Sequence variants of a minibinder against a TonB C-terminal domain-containing protein

The target is a TonB C-terminal domain-containing protein from Sphingobacteriaceae.

Target sequence: MRWFAIIILIFFSSTTFAQEKPVQDSSIVREVDKVPQFVGGLGGWQRFLANTINIDRAILEMDSAQYAEFGLRQTAVMEFTVCEDGEVCDVEILNKSKISPAFAKEALRVMKRSPKWIPAIKGDKTVRTRFRQPITAVLDGS

Starting binder sequence: SEEDAIIARFDRIVDELEANGVPEDALDPDPDDDDPNSLAVMAHRHGGRLYYILILPPQFEPDDQ

All structures and effects on binding are computed rather than measured, and reflect how a structure prediction model rates the interface.

The first step makes P29A in a binder loop and R49D in its second strand, and the modelled interface is about as good as before. Ala29 gives up the proline's contact and backbone hydrogen bond with target Arg47, while Asp49 settles against target Leu139, which the arginine only grazes. The loop contact seems dispensable here, or its loss is offset. The starting design remains the parent sequence, on which new mutations are made.

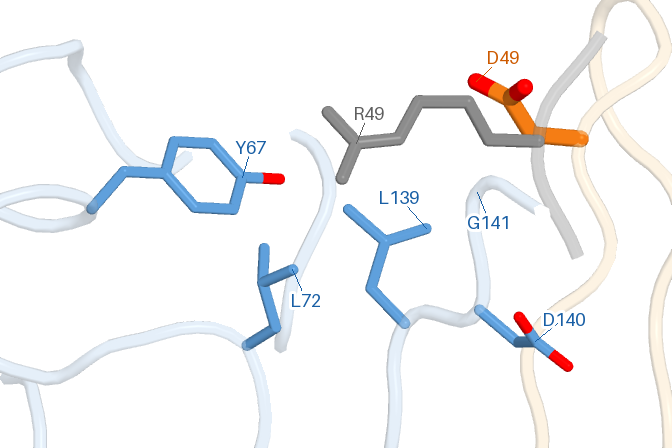
R49D, with the old side chain in gray, the new one in orange, and target residues including Leu139 and Asp140 in blue. Here and below, any dashes link polar atoms that lie close in one sampled model; the discussion ignores those that don't recur across predictions.

H44M, in the first strand, and L56T, just past the second, leave predicted binding essentially unchanged. Met44 keeps the histidine's contact with target Ile55 and also reaches target Leu60. Thr56 retains the hydrogen bond to target Gln133, which uses the binder's backbone and so need not depend on leucine. Neither mutation is kept.

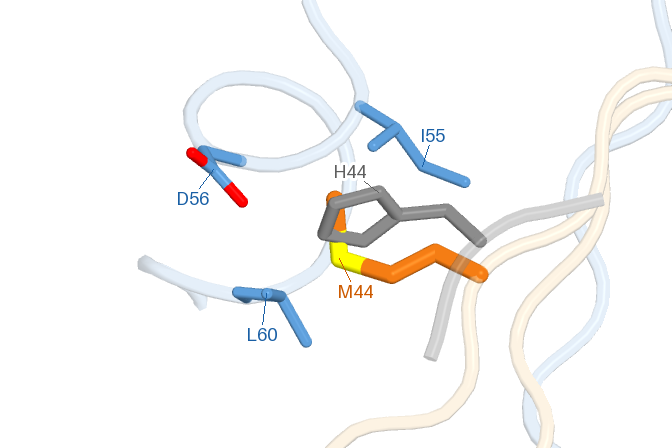
H44M beside target Ile55, Asp56 and Leu60.

With I6E in the helix and A40L in the first strand, the design is level with the parent sequence by the score and is set aside. Glu6 loses the isoleucine's contact with target Pro134, while the longer Leu40 touches target Arg47 as well as Gln46. The two effects may cancel, or both may be small.

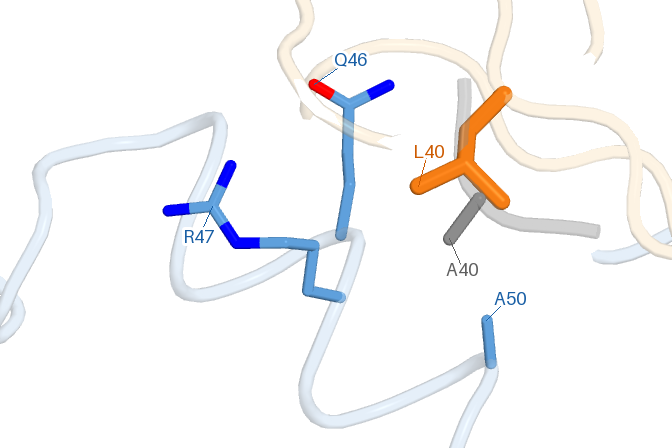
A40L with target Gln46, Arg47 and Ala50.

The loop mutations D33S and L39V make no appreciable difference to the modelled interface. Ser33 drops the aspartate's hydrogen bond to the backbone of target Gly43, and binder residue 39 only brushes target Gln46 with either side chain. That hydrogen bond appears to count for little, and the parent sequence stays.

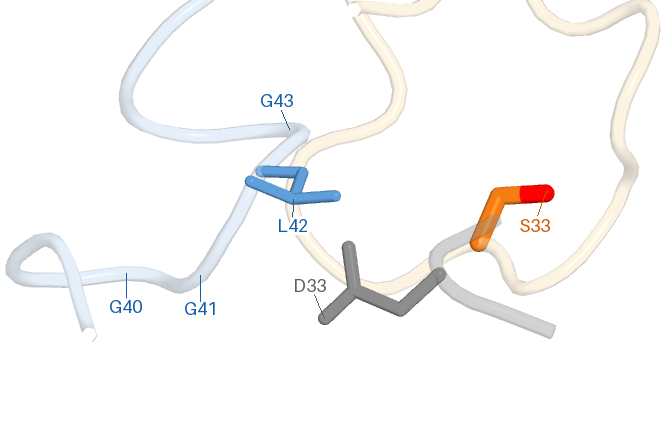
D33S near the target stretch from Gly40 to Gly43.

The next step, L54Q in the second strand with D63K in the tail, is predicted to diminish binding. This strand pairs with a target strand, and Gln54 preserves the backbone pairing with target Thr136 but loses the leucine's packing against it. The binder's helix also loses contacts, Phe10 leaving target Thr75 and Pro134. Since binder Asp63 has only a glancing contact with target Arg132 to lose, the leucine is the likelier cause. The pair is dropped.

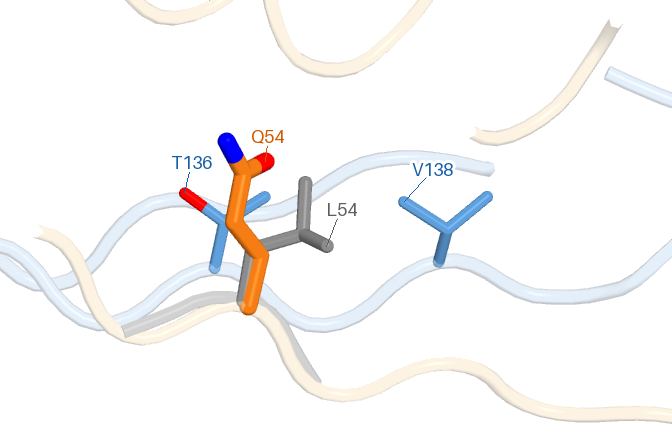
L54Q opposite target Thr136 and Val138.

L54N together with the tail mutation D64E is inferior by the score and is not kept. Asn54 likewise holds only the backbone bond to target Thr136, and Glu64 fails to keep the aspartate's salt bridge to target Arg30. The pose shifts, with helix contacts to target Arg132, Pro134 and Thr75 disappearing. A nonpolar side chain at binder position 54 may help seat the helix on the target's sheet.

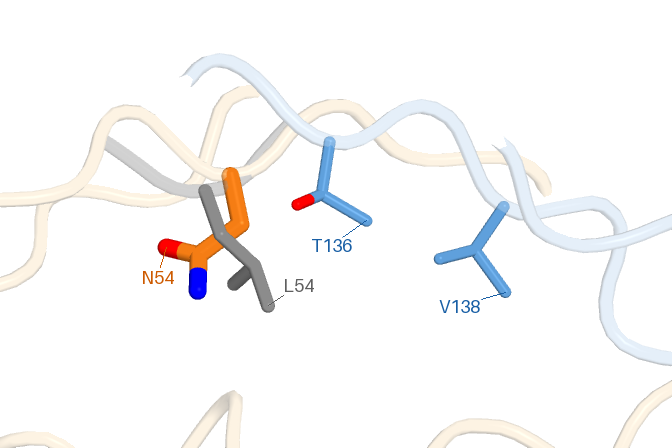
L54N with target Thr136 and Val138.

When D30G in the loop is combined with Y51V in the second strand, the modelled interface improves. Binder Tyr51 lies against target Ile59 and Leu139, whereas Val51 meets target Ile55 and Leu60. A compact, beta-branched residue suits a strand and plausibly fits this aliphatic patch better. Gly30 forfeits a salt bridge to target Arg47, though binder Asp28 now touches that arginine. Both mutations enter the parent sequence.

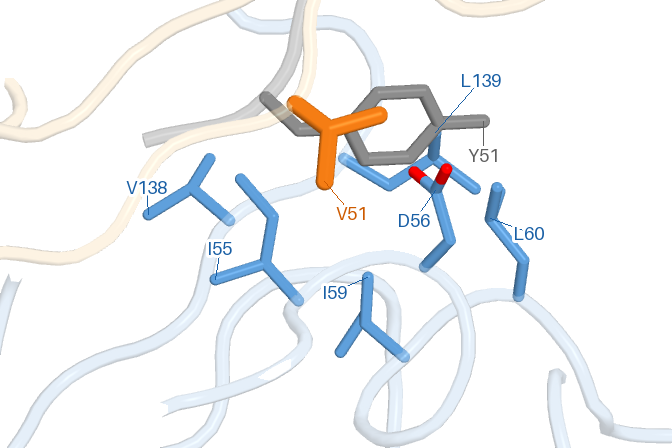
Y51V among target Ile55, Ile59, Leu60 and Leu139.

H44S and L54H, one in each strand, are predicted to diminish binding sharply. In the parent sequence, His44 rests on target Ile55 and hydrogen bonds to target Asp56; the short serine loses the bond and hardly reaches the isoleucine. His54 keeps the backbone pairing with target Thr136 without the leucine's packing. Both strands thus give up side-chain contact, and the variant is discarded.

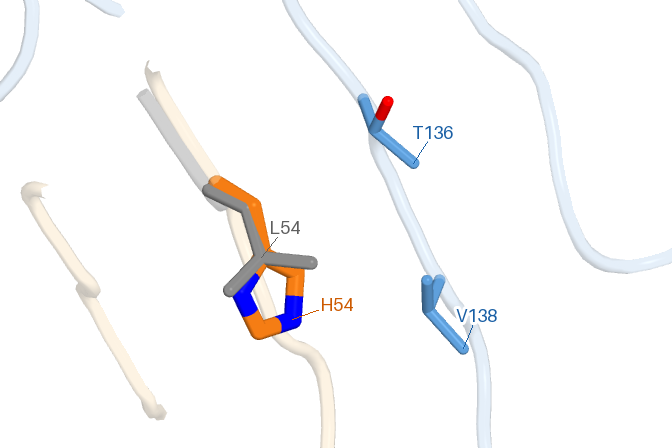
L54H facing target Thr136 and Val138.

At the same positions, H44Y and L54Q give a design far inferior by the score. Tyr44 exchanges target Ile55 and Asp56 for Leu60, and Gln54 again retains only its backbone bond to target Thr136. The pose moves, and the helix loses contact with target Leu94, Arg132 and Pro134. Every polar replacement of binder Leu54 has accompanied a decline, which implicates that position even though it is never mutated alone. The parent sequence stands.

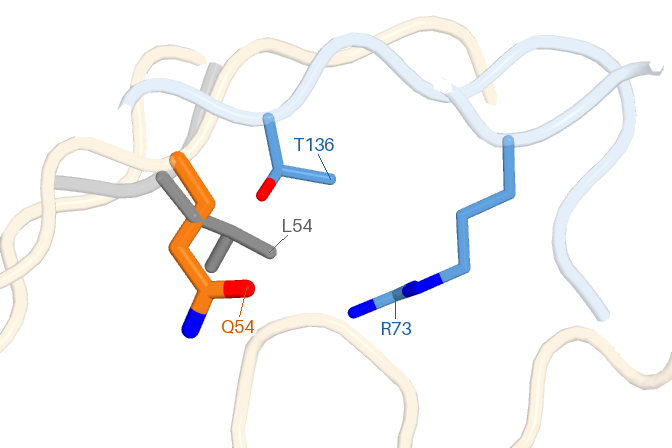
L54Q with target Arg73 and Thr136.

F10L in the helix and S38K in the loop before the first strand are predicted to boost binding. Leu10 stays on target Pro134 but lacks the phenylalanine's contact with target Thr136. Lys38 keeps the backbone hydrogen bond to target Gln46 and lays its long side chain against that residue, replacing the serine's side-chain hydrogen bond. These contacts do not readily explain the gain. Both mutations are carried forward.

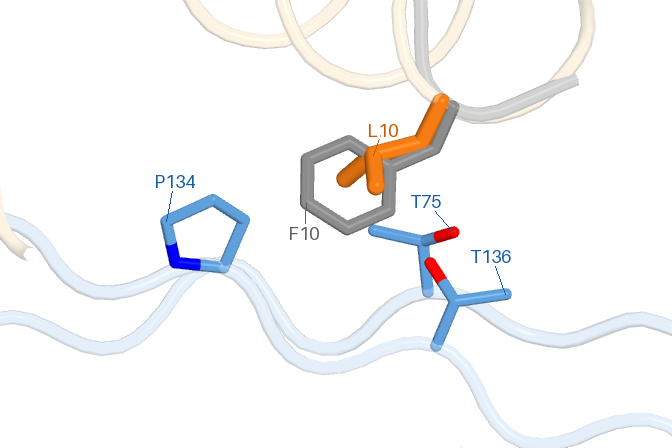
F10L beside target Thr75, Pro134 and Thr136.

Predicted binding holds steady with E3T, early in the helix, and Q59V, in the tail. Thr3 touches target Val77 and Asn95 in place of Leu94, apparently an even trade. Val59 maintains the backbone pairing with target Arg132, which does not require a glutamine side chain. Neither is adopted.

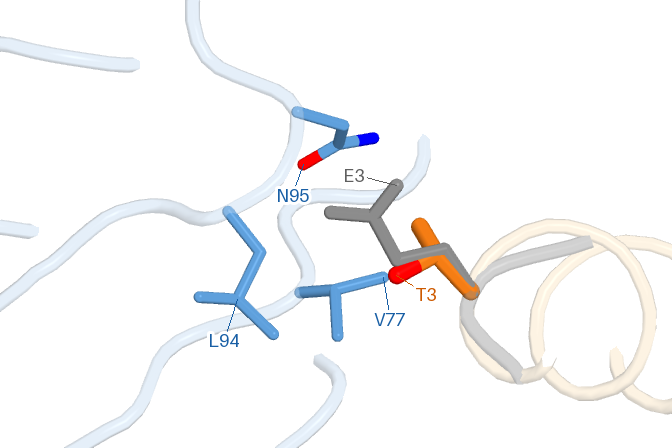
E3T near target Val77, Leu94 and Asn95.

With I6Y in the helix and V22T in the following loop, the modelled interface deteriorates markedly. Tyr6 retains target Arg132 and Pro134 but loses Val77, and binder Ile7 and Leu10 come away from target Val77 and Pro134, respectively. The ring may be too bulky for the helix to lie close. Binder residue 22 has no persistent target contact in either form, though an effect on the fold is possible. The pair is rejected.

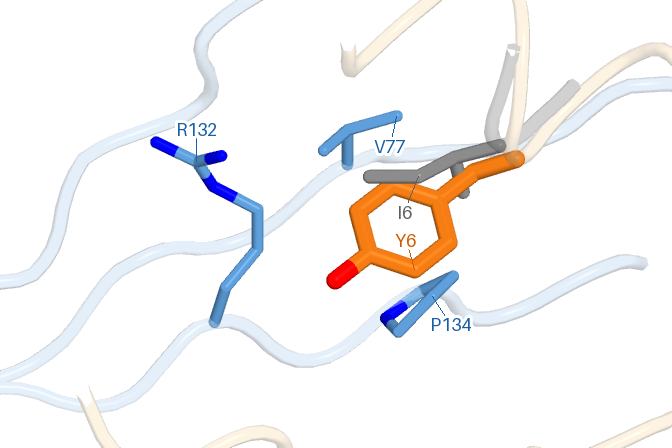
I6Y with target Val77, Arg132 and Pro134.

P29I in the loop and D63M in the tail prove inferior by the score and are left behind. In the current parent sequence, Pro29 nestles against target Gly43, Gln46 and Arg47, while Asp63 just grazes target Arg30. Neither replacement makes a lasting contact. The proline's rigid ring may help hold the loop against the target helix.

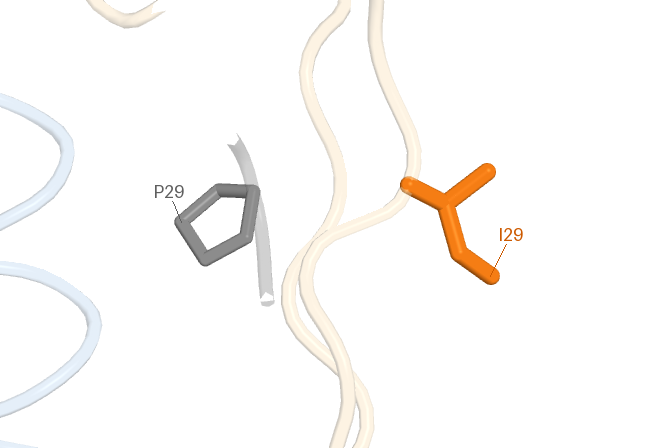
P29I, with the old binder laid onto the new pose and no target residue close enough to be drawn.

Tyrosine at both sites, P29Y and D63Y, is also predicted to diminish binding. Tyr63 gains packing and a hydrogen bond with target Glu79, but Tyr29 loses the proline's hold on the target helix. Because alanine is tolerated at binder position 29 in the starting design, the cost may come from bulk, from the altered loop of this parent sequence, or from removing binder Asp63. Neither tyrosine is kept.

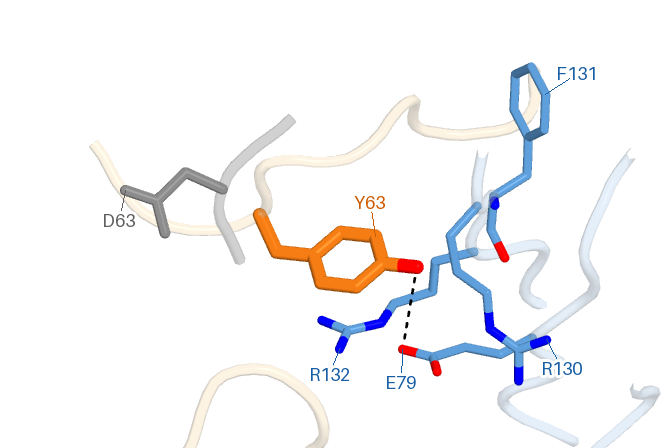
D63Y near target Glu79, Arg130 and Arg132, with the old binder laid onto the new pose.

V51Y restores the strand's tyrosine while P62D changes the tail, and the modelled interface deteriorates greatly. Tyr51 touches target Ile55, Ile59 and Leu139 but not Leu60, and Asp62 loses the proline's backbone hydrogen bond to target Arg30. This fits a preference for valine at binder position 51, although a floppier tail could also be responsible. The parent sequence keeps Val51 and Pro62.

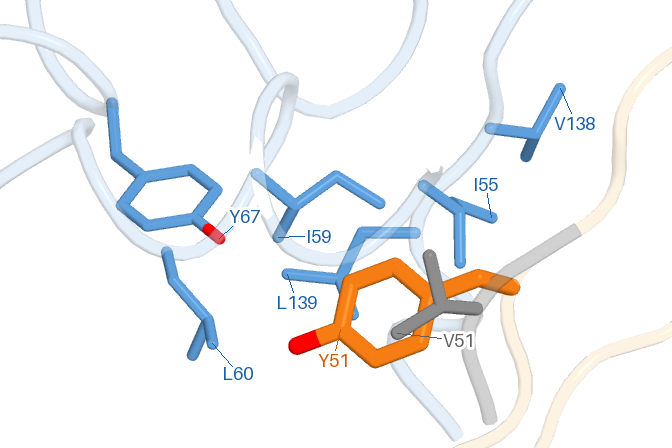
V51Y among target Ile55, Ile59, Leu60 and Leu139.

The step combining M42K in the first strand with F60P in the tail is superior by the score. Lys42 preserves the methionine's contacts with target Ala50 and Ile55, presumably through its aliphatic stem, but not with Asn51. Pro60 only skims target Arg130 and Phe131, whereas the phenylalanine lies against target Thr129 and Phe131. Binder Glu61, however, gains a salt bridge to target Arg130, perhaps because proline stiffens the tail. The credit cannot be divided, and both join the parent sequence.

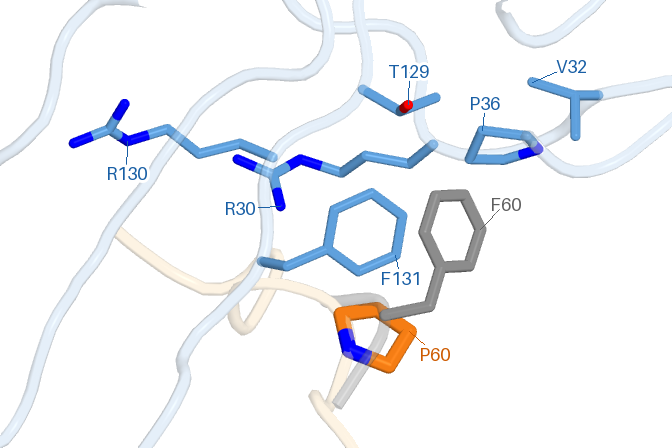
F60P with target residues including Thr129, Arg130 and Phe131.

I6W in the helix and R49L in the second strand are predicted to diminish binding severely. Like tyrosine, Trp6 keeps target Pro134 and loses Val77, while Leu49 touches target Leu139 as the arginine does. Farther away, binder Asp33 lets go of target Gly41 and Leu42. With glutamate tolerated at binder position 6, excess size looks a likelier problem than the lost contact itself. Both mutations are dropped.

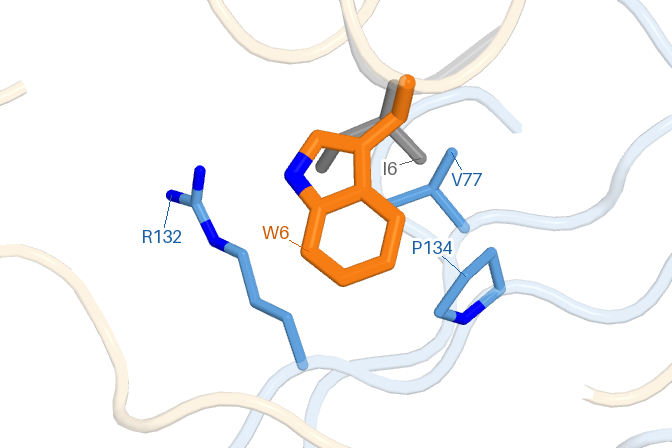
I6W beside target Val77, Arg132 and Pro134.

K38F in the loop and H46L in the first strand yield a much inferior design by the score. Phe38 keeps the lysine's contacts with target Leu42 and Gln46 and adds Gly43. Leu46 cannot make the histidine's hydrogen bond to target Asp56 and also loses target Leu60. That points toward H46L, without clearing the phenylalanine, and the parent sequence is unchanged.

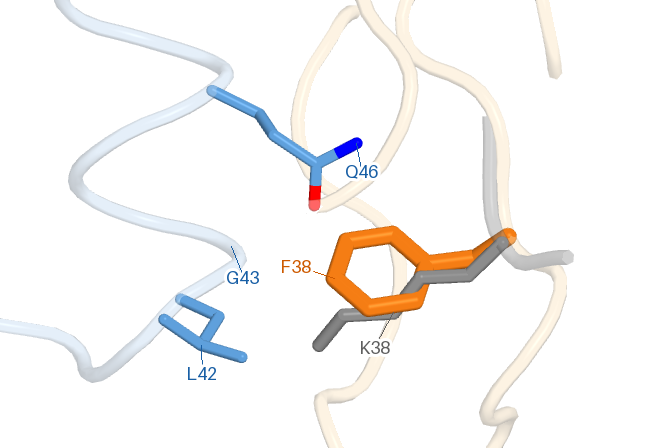
K38F against target Leu42, Gly43 and Gln46.

With D33N in the loop and E61R in the tail, the modelled interface deteriorates. Asn33 loses the aspartate's hydrogen bond to the backbone of target Leu42. Arg61 forms a salt bridge with target Glu79 but sacrifices the glutamate's bridges to target Arg30 and Arg130, placing positive charge beside both. The site seems on balance to prefer an acid, and neither mutation is retained.

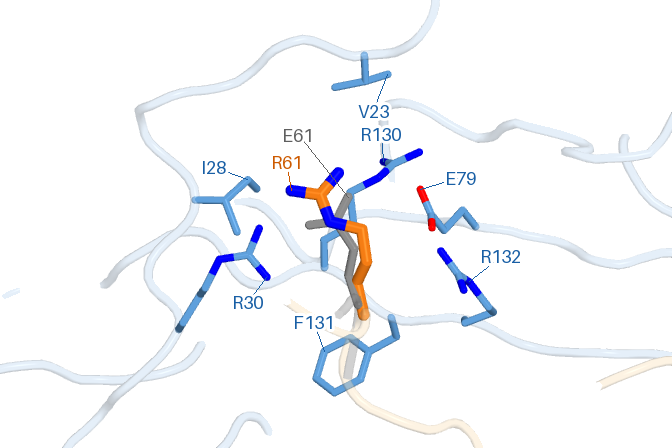
E61R with target residues including Arg30, Glu79 and Arg130.

The best design overall carries F10L, D30G, S38K, M42K, Y51V and F60P. It is far superior to the start by the score, and its interface is predicted with confidence.

Final binder sequence: SEEDAIIARLDRIVDELEANGVPEDALDPGPDDDDPNKLAVKAHRHGGRLVYILILPPQPEPDDQ

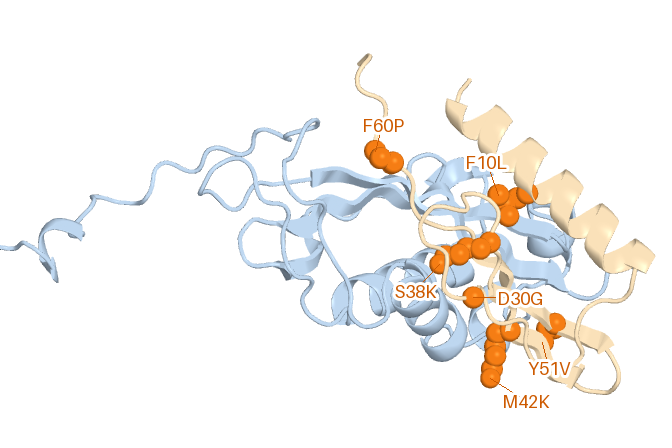
The whole final complex, with the target in pale blue, the binder in pale orange and side chains that differ from the start as orange spheres.

The predictions favor a binder that extends the target's sheet, with binder Leu50, Tyr52 and Leu54 pairing through the backbone with target Asp140, Val138 and Thr136. Along that strand they favor aliphatic side chains: leucine at 54, a compact valine at 51 for the patch around target Ile55 and Leu60, and isoleucines at 53 and 55, though these two are never varied. On the neighboring strand, binder His44 and His46 combine packing with hydrogen bonds to target Asp56, and methionine appears tolerable at 44.

In the favored helix, Ile6, Ile7 and Leu10 cover target Thr75, Val77 and Pro134, while the binder's untested Asp11, Asp15 and Glu18 surround target Arg73. Binder Pro29 and Lys38 meet the target helix around Gln46, and a proline-rich tail sets Pro58 against target Leu42, Trp45 and Phe131 and presents Glu61 to target Arg30 and Arg130. Since mutations always come in pairs, single-position preferences remain inferences, but the predictions argue against polar residues at binder position 54, large aromatics at 6 or 51, bulky residues at 29, positive charge at 61, and the loss of His46 or Pro62.